Scientist: The problem at this site is to cover exposed hydrophobic side chains on helices and loops while also satisfying the acidic groups and backbone atoms among them. The target is the FeS assembly protein IscX from Neisseria, and the binder is a 75-residue minibinder.

Target sequence: MLKNSAIIYLPIFRKTIWQSNFFLIKIITNSPNPIKEHIMKWTDTQRIAEELYDLHGDSIDPKTVRFTQLRDLIMALPEFDDDPTRCGERILEAVQQAWIDEAE

Starting binder: QFPNYKMTVVKISIFLKNIYQENGSPEPALETFREIADMEPKIKEAFAYYMENEPEIFEDMPEDLRKGMKKIASQ

Folding the sequences together gives this model.
């Protein structure tokens, strides 16, 4: 029997949870040993831009994305794992430019 | 004892901010966070730890969402 107190009908949130649950489940269960070379760090700006284009290229215009949103988009990438306080403006500028270049 | 959970906390926070933005209110995101906290007590504890010890992680979070999450994590 499912946990009664946790179930509220949330059709919109259920879809959003399913889209993000794969990422959260992977992170929560600590997938055994993701290969270190697959982990993106802030300095992997070209690879980050490629992933952002693949995931959001149809929905987000990189020319107008705000840097606070861009930072969140990067950190939400499933293979991203770095110190969230090490995000500088130069990194965000490099990612944005690389994403613009991917979108052309 | 929670260093492995920092990016988990960050990613969940981004997910909850997106729910907040989609709905224009904190209640759907807080409901989701309560479900996560109930299912994963270690994540609940990690949130309590980081909200107390590294509050800068949550600086971009709407205040009504952040306060509700802190209340849930402390229960």
């Amino acid at each position: 029997m499912l946990k009664n107190s946790a179930i509220i009908y949330l059709p919109i949130f259920r879809k959003t949870i399913w889209q993000s649950n794969f990422f959260l489940i992977k992170i929560i269960t600590n997938s055994p040993n993701p290969i270190k070379e697959h982990i993106m760090k802030w300095t992997d700006t070209q690879r980050i831009a490629e992933e952002l284009y693949d995931l959001h290229g149809d929905s987000i215009d990189p020319k107008t994305v705000r840097f606070t949103q861009l930072r969140d988009l990067i950190m939400a990438l499933p293979e991203f794992d770095d110190d969230p306080t090490r995000c500088g403006e130069r990194i965000l500028e490099a990612v944005q430019q690389a994403w613009i270049d991917e979108a052309e | 004892q929670f260093p492995n959970y920092k990016m988990t906390v960050v990613k969940i926070s981004i997910f909850l901010k997106n729910i907040y933005q989609e709905n224009g209110s904190p209640e759907p995101a807080l409901e989701t966070f309560r479900e996560i906290a109930d299912m994963e007590p270690k994540i609940k504890e990690a949130f309590a730890y980081y909200m107390e010890n590294e509050p800068e992680i949550f600086e971009d979070m709407p205040e009504d969402l952040r306060k509700g999450m802190k209340k849930i994590a402390s229960q």

Colleague: All the structures and changes in binding here are computed, and none is measured in the lab. In the starting model, the binder's helix 1 makes most of the contacts, reaching target L24, I27, D72, M75 and A76 among others.

Scientist: What does the binder mutation I43H do, in helix 3?

Colleague: It is predicted to bind more tightly and becomes the working design. Isoleucine rests against target I28, whereas histidine only grazes I28 and S31. The pose shifts: binder K6 leaves target P84, binder Y5 meets target P32, and binder T8 hydrogen-bonds to target S31. The gain probably comes from this reseating.

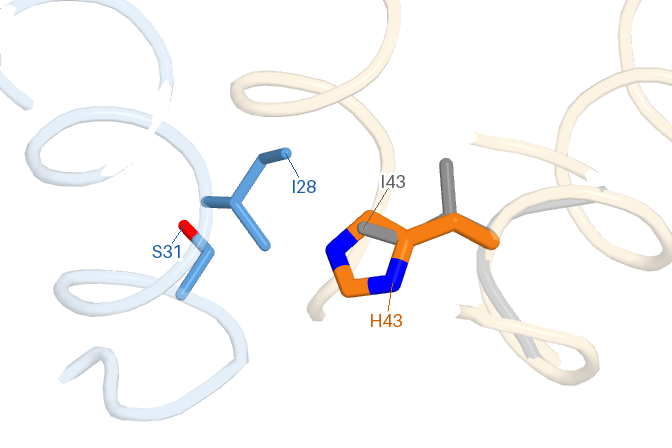
I43H beside target I28 and S31, with the old binder laid onto the new pose, the old side chain gray, the new one orange and target residues blue. The close-ups each come from a single predicted structure, whose polar contacts are dashed; the text follows the consensus of the predictions, so the two can differ.

Scientist: And I19E+E22S, in helix 1?

Colleague: Predicted affinity decreases, with no reliable pose. Binder I19 brushes target W18, while E22 touches W18 and hydrogen-bonds to target T16. Serine may be too short for that bond, or the new charge may be unwelcome.

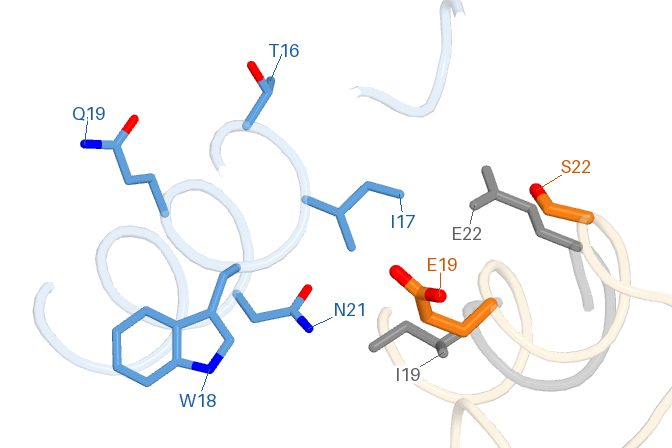
I19E+E22S near target T16, W18 and Q19.

Scientist: What about I14M, in the same helix?

Colleague: The modelled interface deteriorates sharply. Isoleucine nestles against target D72, M75 and A76, but the methionine variant cannot be placed with confidence. Methionine is hydrophobic too, so shape seems to matter.

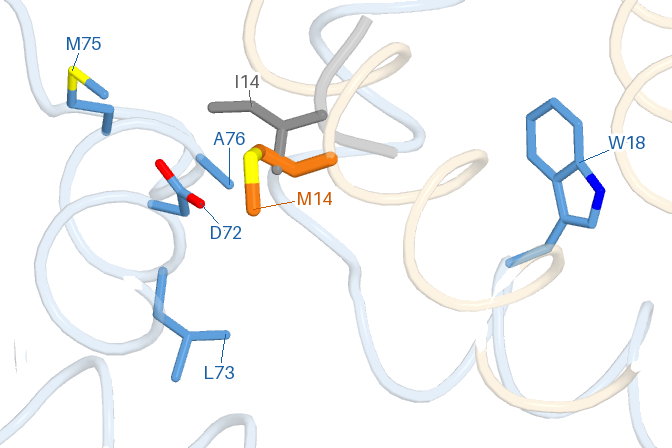
I14M among target D72, M75 and A76.

Scientist: How does I14Y+I36M fare?

Colleague: It is predicted to bind far more weakly, and its placement is uncertain. Tyrosine may crowd the space that isoleucine fills, but the variant also alters helix 2, where binder I36 covers target L24 and I28. Either could contribute.

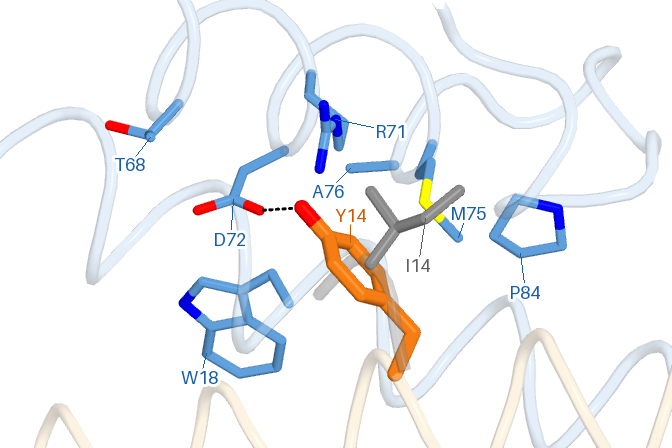
I14Y near target D72, M75 and A76.

Scientist: What happens with F15L, in helix 1?

Colleague: That is expected to hurt. Phenylalanine lies against target W18, F23 and L24, while leucine holds no lasting contact. The pose shifts, restoring binder K6's contact with target P84 but pulling Y5 and T8 off target P32 and S31. Leucine apparently fits this patch poorly.

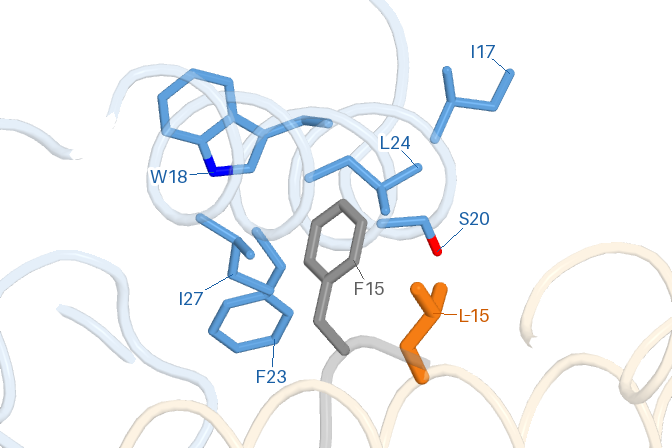
F15L near target W18, F23 and L24.

Scientist: And K11I+K17I, on that helix?

Colleague: Predicted affinity decreases steeply, and no convincing pose emerges. Binder K11 leans on target I27 and A76 and hydrogen-bonds to the backbone of M75, L77 and F80. Binder K17 forms a salt bridge with target D72. Isoleucine can supply neither polar interaction, though the two losses cannot be weighed separately.

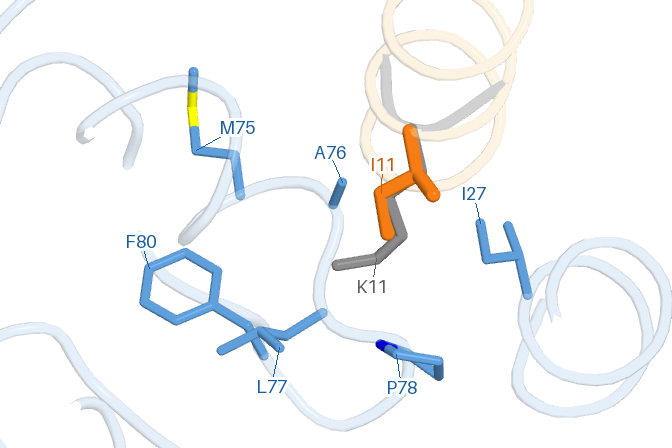
K11I laid onto the earlier pose, near target I27, M75, L77 and F80.

Scientist: What comes of Y5R+I12R+F15D?

Colleague: The modelled interface deteriorates badly, leaving no trustworthy pose. Binder Y5 rests on target P32, I12 skims target L24, I27 and I28, and F15 covers the patch around target F23. Putting charges against these nonpolar surfaces probably costs too much desolvation.

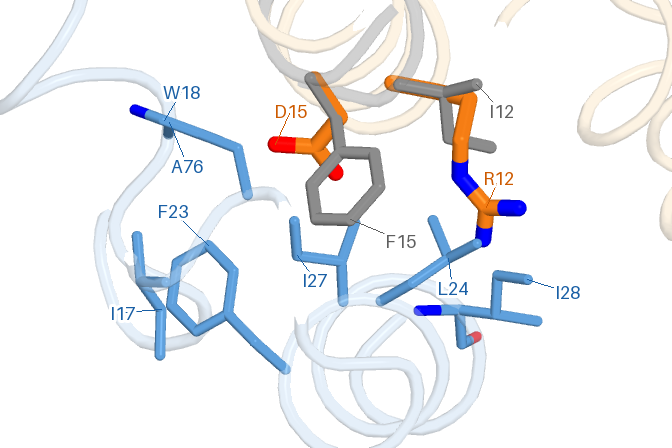
I12R and F15D laid onto the earlier pose, near target W18, F23, L24 and I27.

Scientist: How about N4G+Q21E+S25G, in helix 1 and the following loop?

Colleague: This variant is predicted to bind more weakly. Glycine keeps N4's faint contact with target S31 and P32 but not P34, and binder positions 21 and 25 have no stable contact before or after. The contacts explain little, though glycines might loosen the fold.

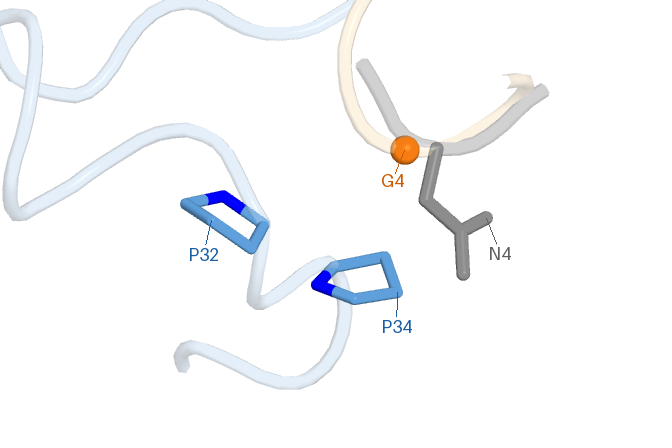
N4G beside target P32 and P34.

Scientist: What does N18Y do, in helix 1?

Colleague: Predicted affinity decreases. Asparagine hydrogen-bonds to target W18, whereas tyrosine lies against target F13 and I17. The pose moves, and binder Y5 and T8 lose target P32 and S31. In this setting, the ring seems to be accommodated at the expense of the helix's other end.

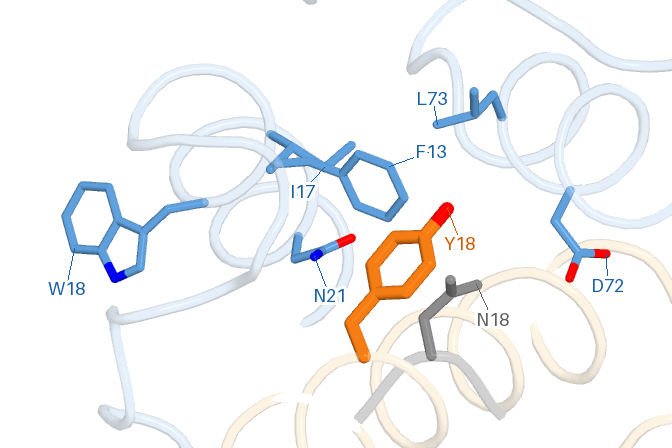
N18Y near target F13, I17 and W18.

Scientist: And I14N?

Colleague: It is expected to hurt greatly, and the binder has no dependable placement. Asparagine is close to isoleucine in size, but its polar amide is probably a poor cover for target M75 and A76.

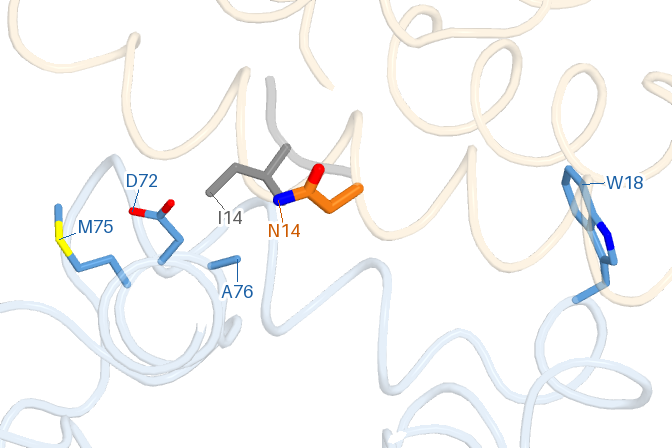
I14N among target D72, M75 and A76.

Scientist: What about E40L, in the loop before helix 3?

Colleague: The modelled interface deteriorates. Glutamate rests against target I28, which might seem to suit leucine, yet the variant yields no reliable pose. That contact doesn't explain the loss.

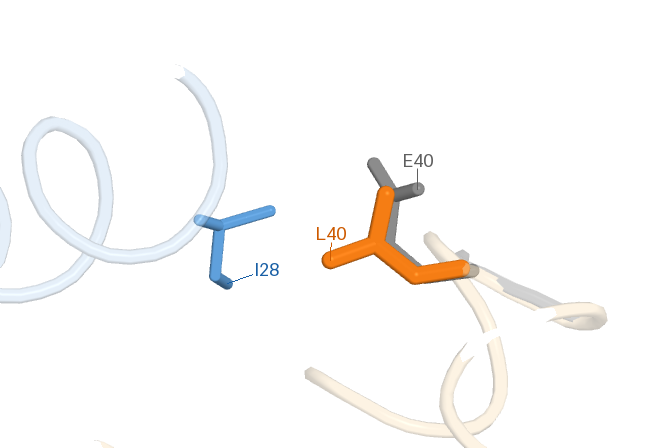
E40L laid onto the earlier pose, beside target I28.

Scientist: How does E22Q+I36L turn out?

Colleague: It is predicted to bind more weakly, conservative as both mutations are. Glutamine loses E22's contacts with target T16 and W18, and leucine loses I36's with target L24 and I28. In the shifted pose, binder F15 reaches target N21, but K11 and I14 slip off target A76, and Y5 off target P32. Charge, branching or both may matter.

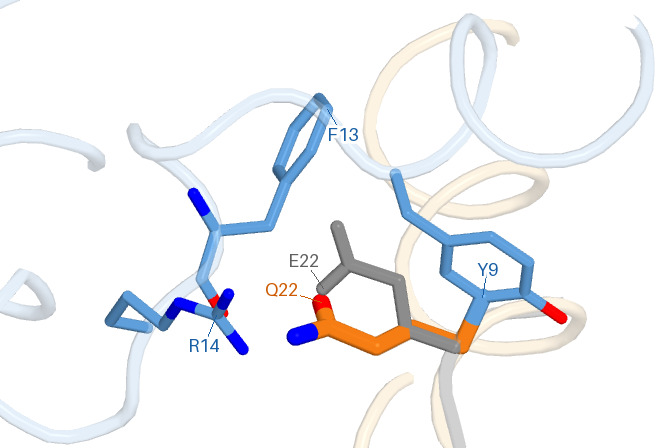
E22Q near target Y9, F13 and R14, with the old binder laid onto the new pose.

Scientist: And I19V, in helix 1?

Colleague: Predicted affinity increases, so this mutation joins I43H in the working design. Both side chains only brush target W18, and the contacts offer no explanation.

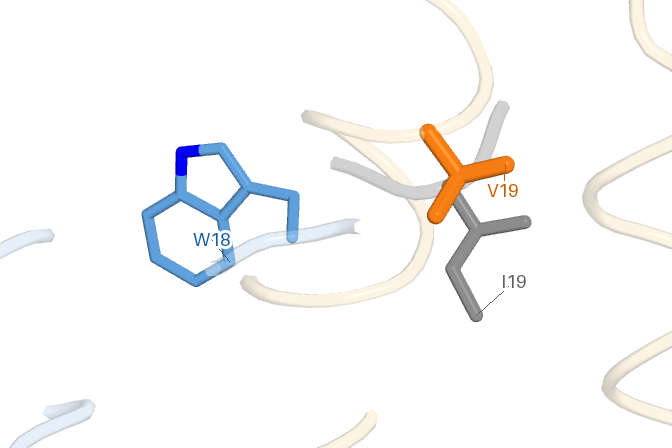
I19V beside target W18.

Scientist: What happens with I14R+M39Y?

Colleague: It is predicted to bind much more weakly, with no credible pose. Binder M39, in helix 2, touches target L2, so its replacement may contribute. Still, arginine is long and charged, and every replacement of binder I14 so far suggests a snug nonpolar site, even with target D72 nearby.

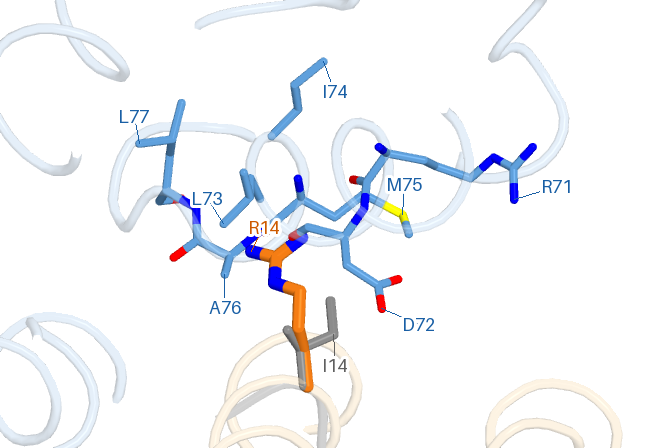
I14R laid onto the earlier pose, near target D72, M75 and A76.

Scientist: What about E40L now that the binder carries V19?

Colleague: The modelled interface deteriorates, this time severely. Glutamate's contact with target I28 again gives way to an uncertain pose. Perhaps this loop needs a polar side chain.

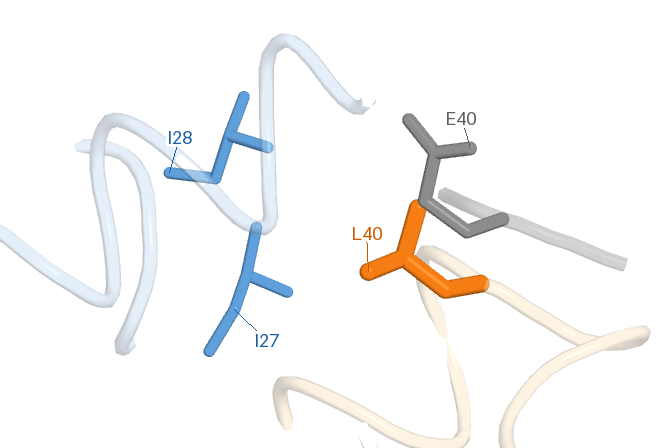
E40L near target I27 and I28.

Scientist: How does F15V+N18Y+M39R fare?

Colleague: It is predicted to bind more tightly, and all three mutations are carried forward. Valine keeps phenylalanine's contacts with target W18, F23 and L24. Tyrosine trades asparagine's hydrogen bond to target W18 for one to D72, and lies against W18 and Q69. Arginine reaches target I8, where methionine touched L2. Binder T8 and I12 settle onto target I27, while M7 loses target F80 and P84, and V10 loses target M75.

N18Y alone was expected to hurt, so context evidently matters. The smaller valine may let the tyrosine seat differently, but no single mutation can take the credit.

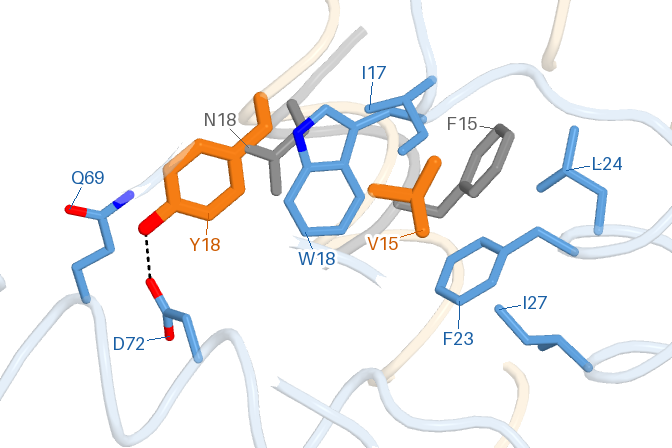
F15V and N18Y near target W18, F23, L24, Q69 and D72.

Scientist: And K17R+E35N, in helices 1 and 2?

Colleague: The modelled interface improves, and both enter the working design. Arginine preserves the salt bridge with target D72. Asparagine rests on target Y9, where glutamate only grazed I8. Binder I36 and R39 also meet Y9, although H43 loses a hydrogen bond to target S31. Closer packing around Y9 is a plausible cause, but the pair is not separated.

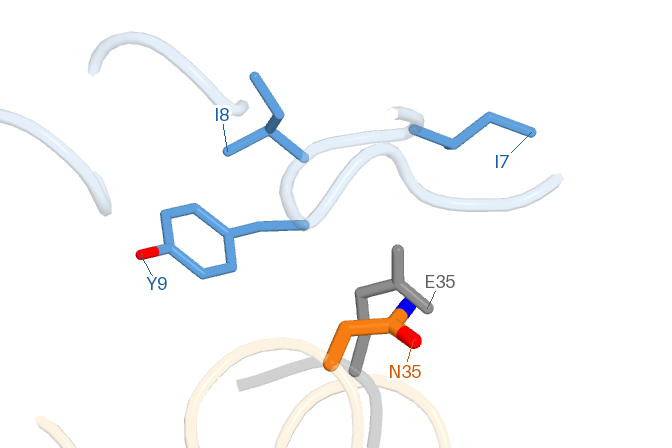
E35N near target I7, I8 and Y9.

Scientist: What does Y5M+E22H do?

Colleague: Predicted affinity decreases markedly. Tyrosine covers target S31 and P32, while methionine merely skims S31. Histidine bonds to target Q19 in place of glutamate's T16 and W18. Binder V15 gains target L24 and T32 gains target Y9, but N4 loses target P32 and T8 loses its packing against target I27. Both ends of helix 1 appear less well held.

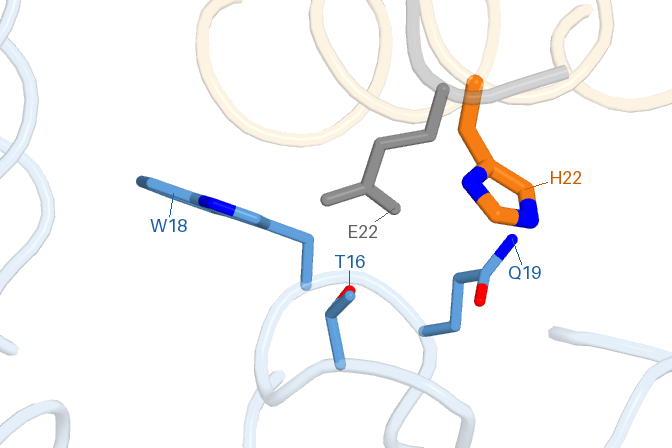
E22H near target T16, W18 and Q19.

Scientist: And R39M, which restores the starting residue?

Colleague: That is expected to hurt. Arginine lies against target I8 and Y9, whereas methionine keeps no consistent contact. Binder H43 also loses its hydrogen bond to the backbone of target I28 and its contact with S31. Arginine thus seems to contribute in this setting, perhaps through its reach and the affinity of its flat, charged end for aromatic rings.

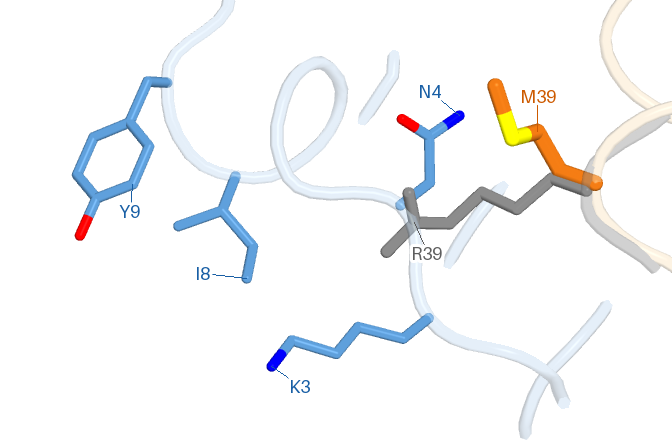
R39M near target I8 and Y9.

Scientist: Which design comes out best overall?

Colleague: The one carrying F15V+K17R+N18Y+I19V+E35N+M39R+I43H. It is predicted to bind far more tightly than the start, with a confidently modelled interface.

Final binder: QFPNYKMTVVKISIVLRYVYQENGSPEPALETFRNIADREPKHKEAFAYYMENEPEIFEDMPEDLRKGMKKIASQ

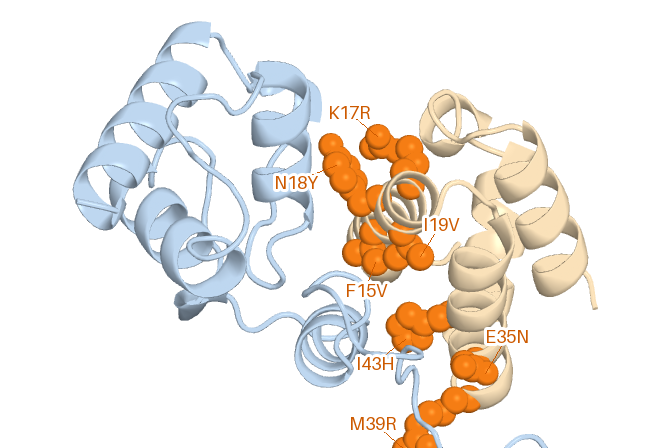
The final complex, with the target pale blue, the binder pale orange and side chains that differ from the start as orange spheres.

Scientist: So what does this target want from a binder?

Colleague: The predictions favor a helix 1 centered on I14, whose branched hydrophobic side chain fits target M75 and A76. Around it, they favor K11 donating hydrogen bonds to the target backbone and a positive residue at 17 facing target D72. Binder Y18 also bonds to D72, but is favored only in the company of V15 and R39. At one end, aromatic Y5 and the hydroxyl of T8 hold target P32 and S31. At the other, small V19 and acidic E22 meet target W18, with E22 also bonding to T16.

Beyond that helix, the models favor binder N35, I36, R39 and E40 gathered around target Y9, with E40 hydrogen-bonding to it, and H43 beside target I28 and S31. They argue against replacing binder I14 or E22, putting charges against the hydrophobic patch, and swapping polar residues at binder positions 11, 17, 39 and 40 for nonpolar ones, though several of these lessons rest on combined mutations.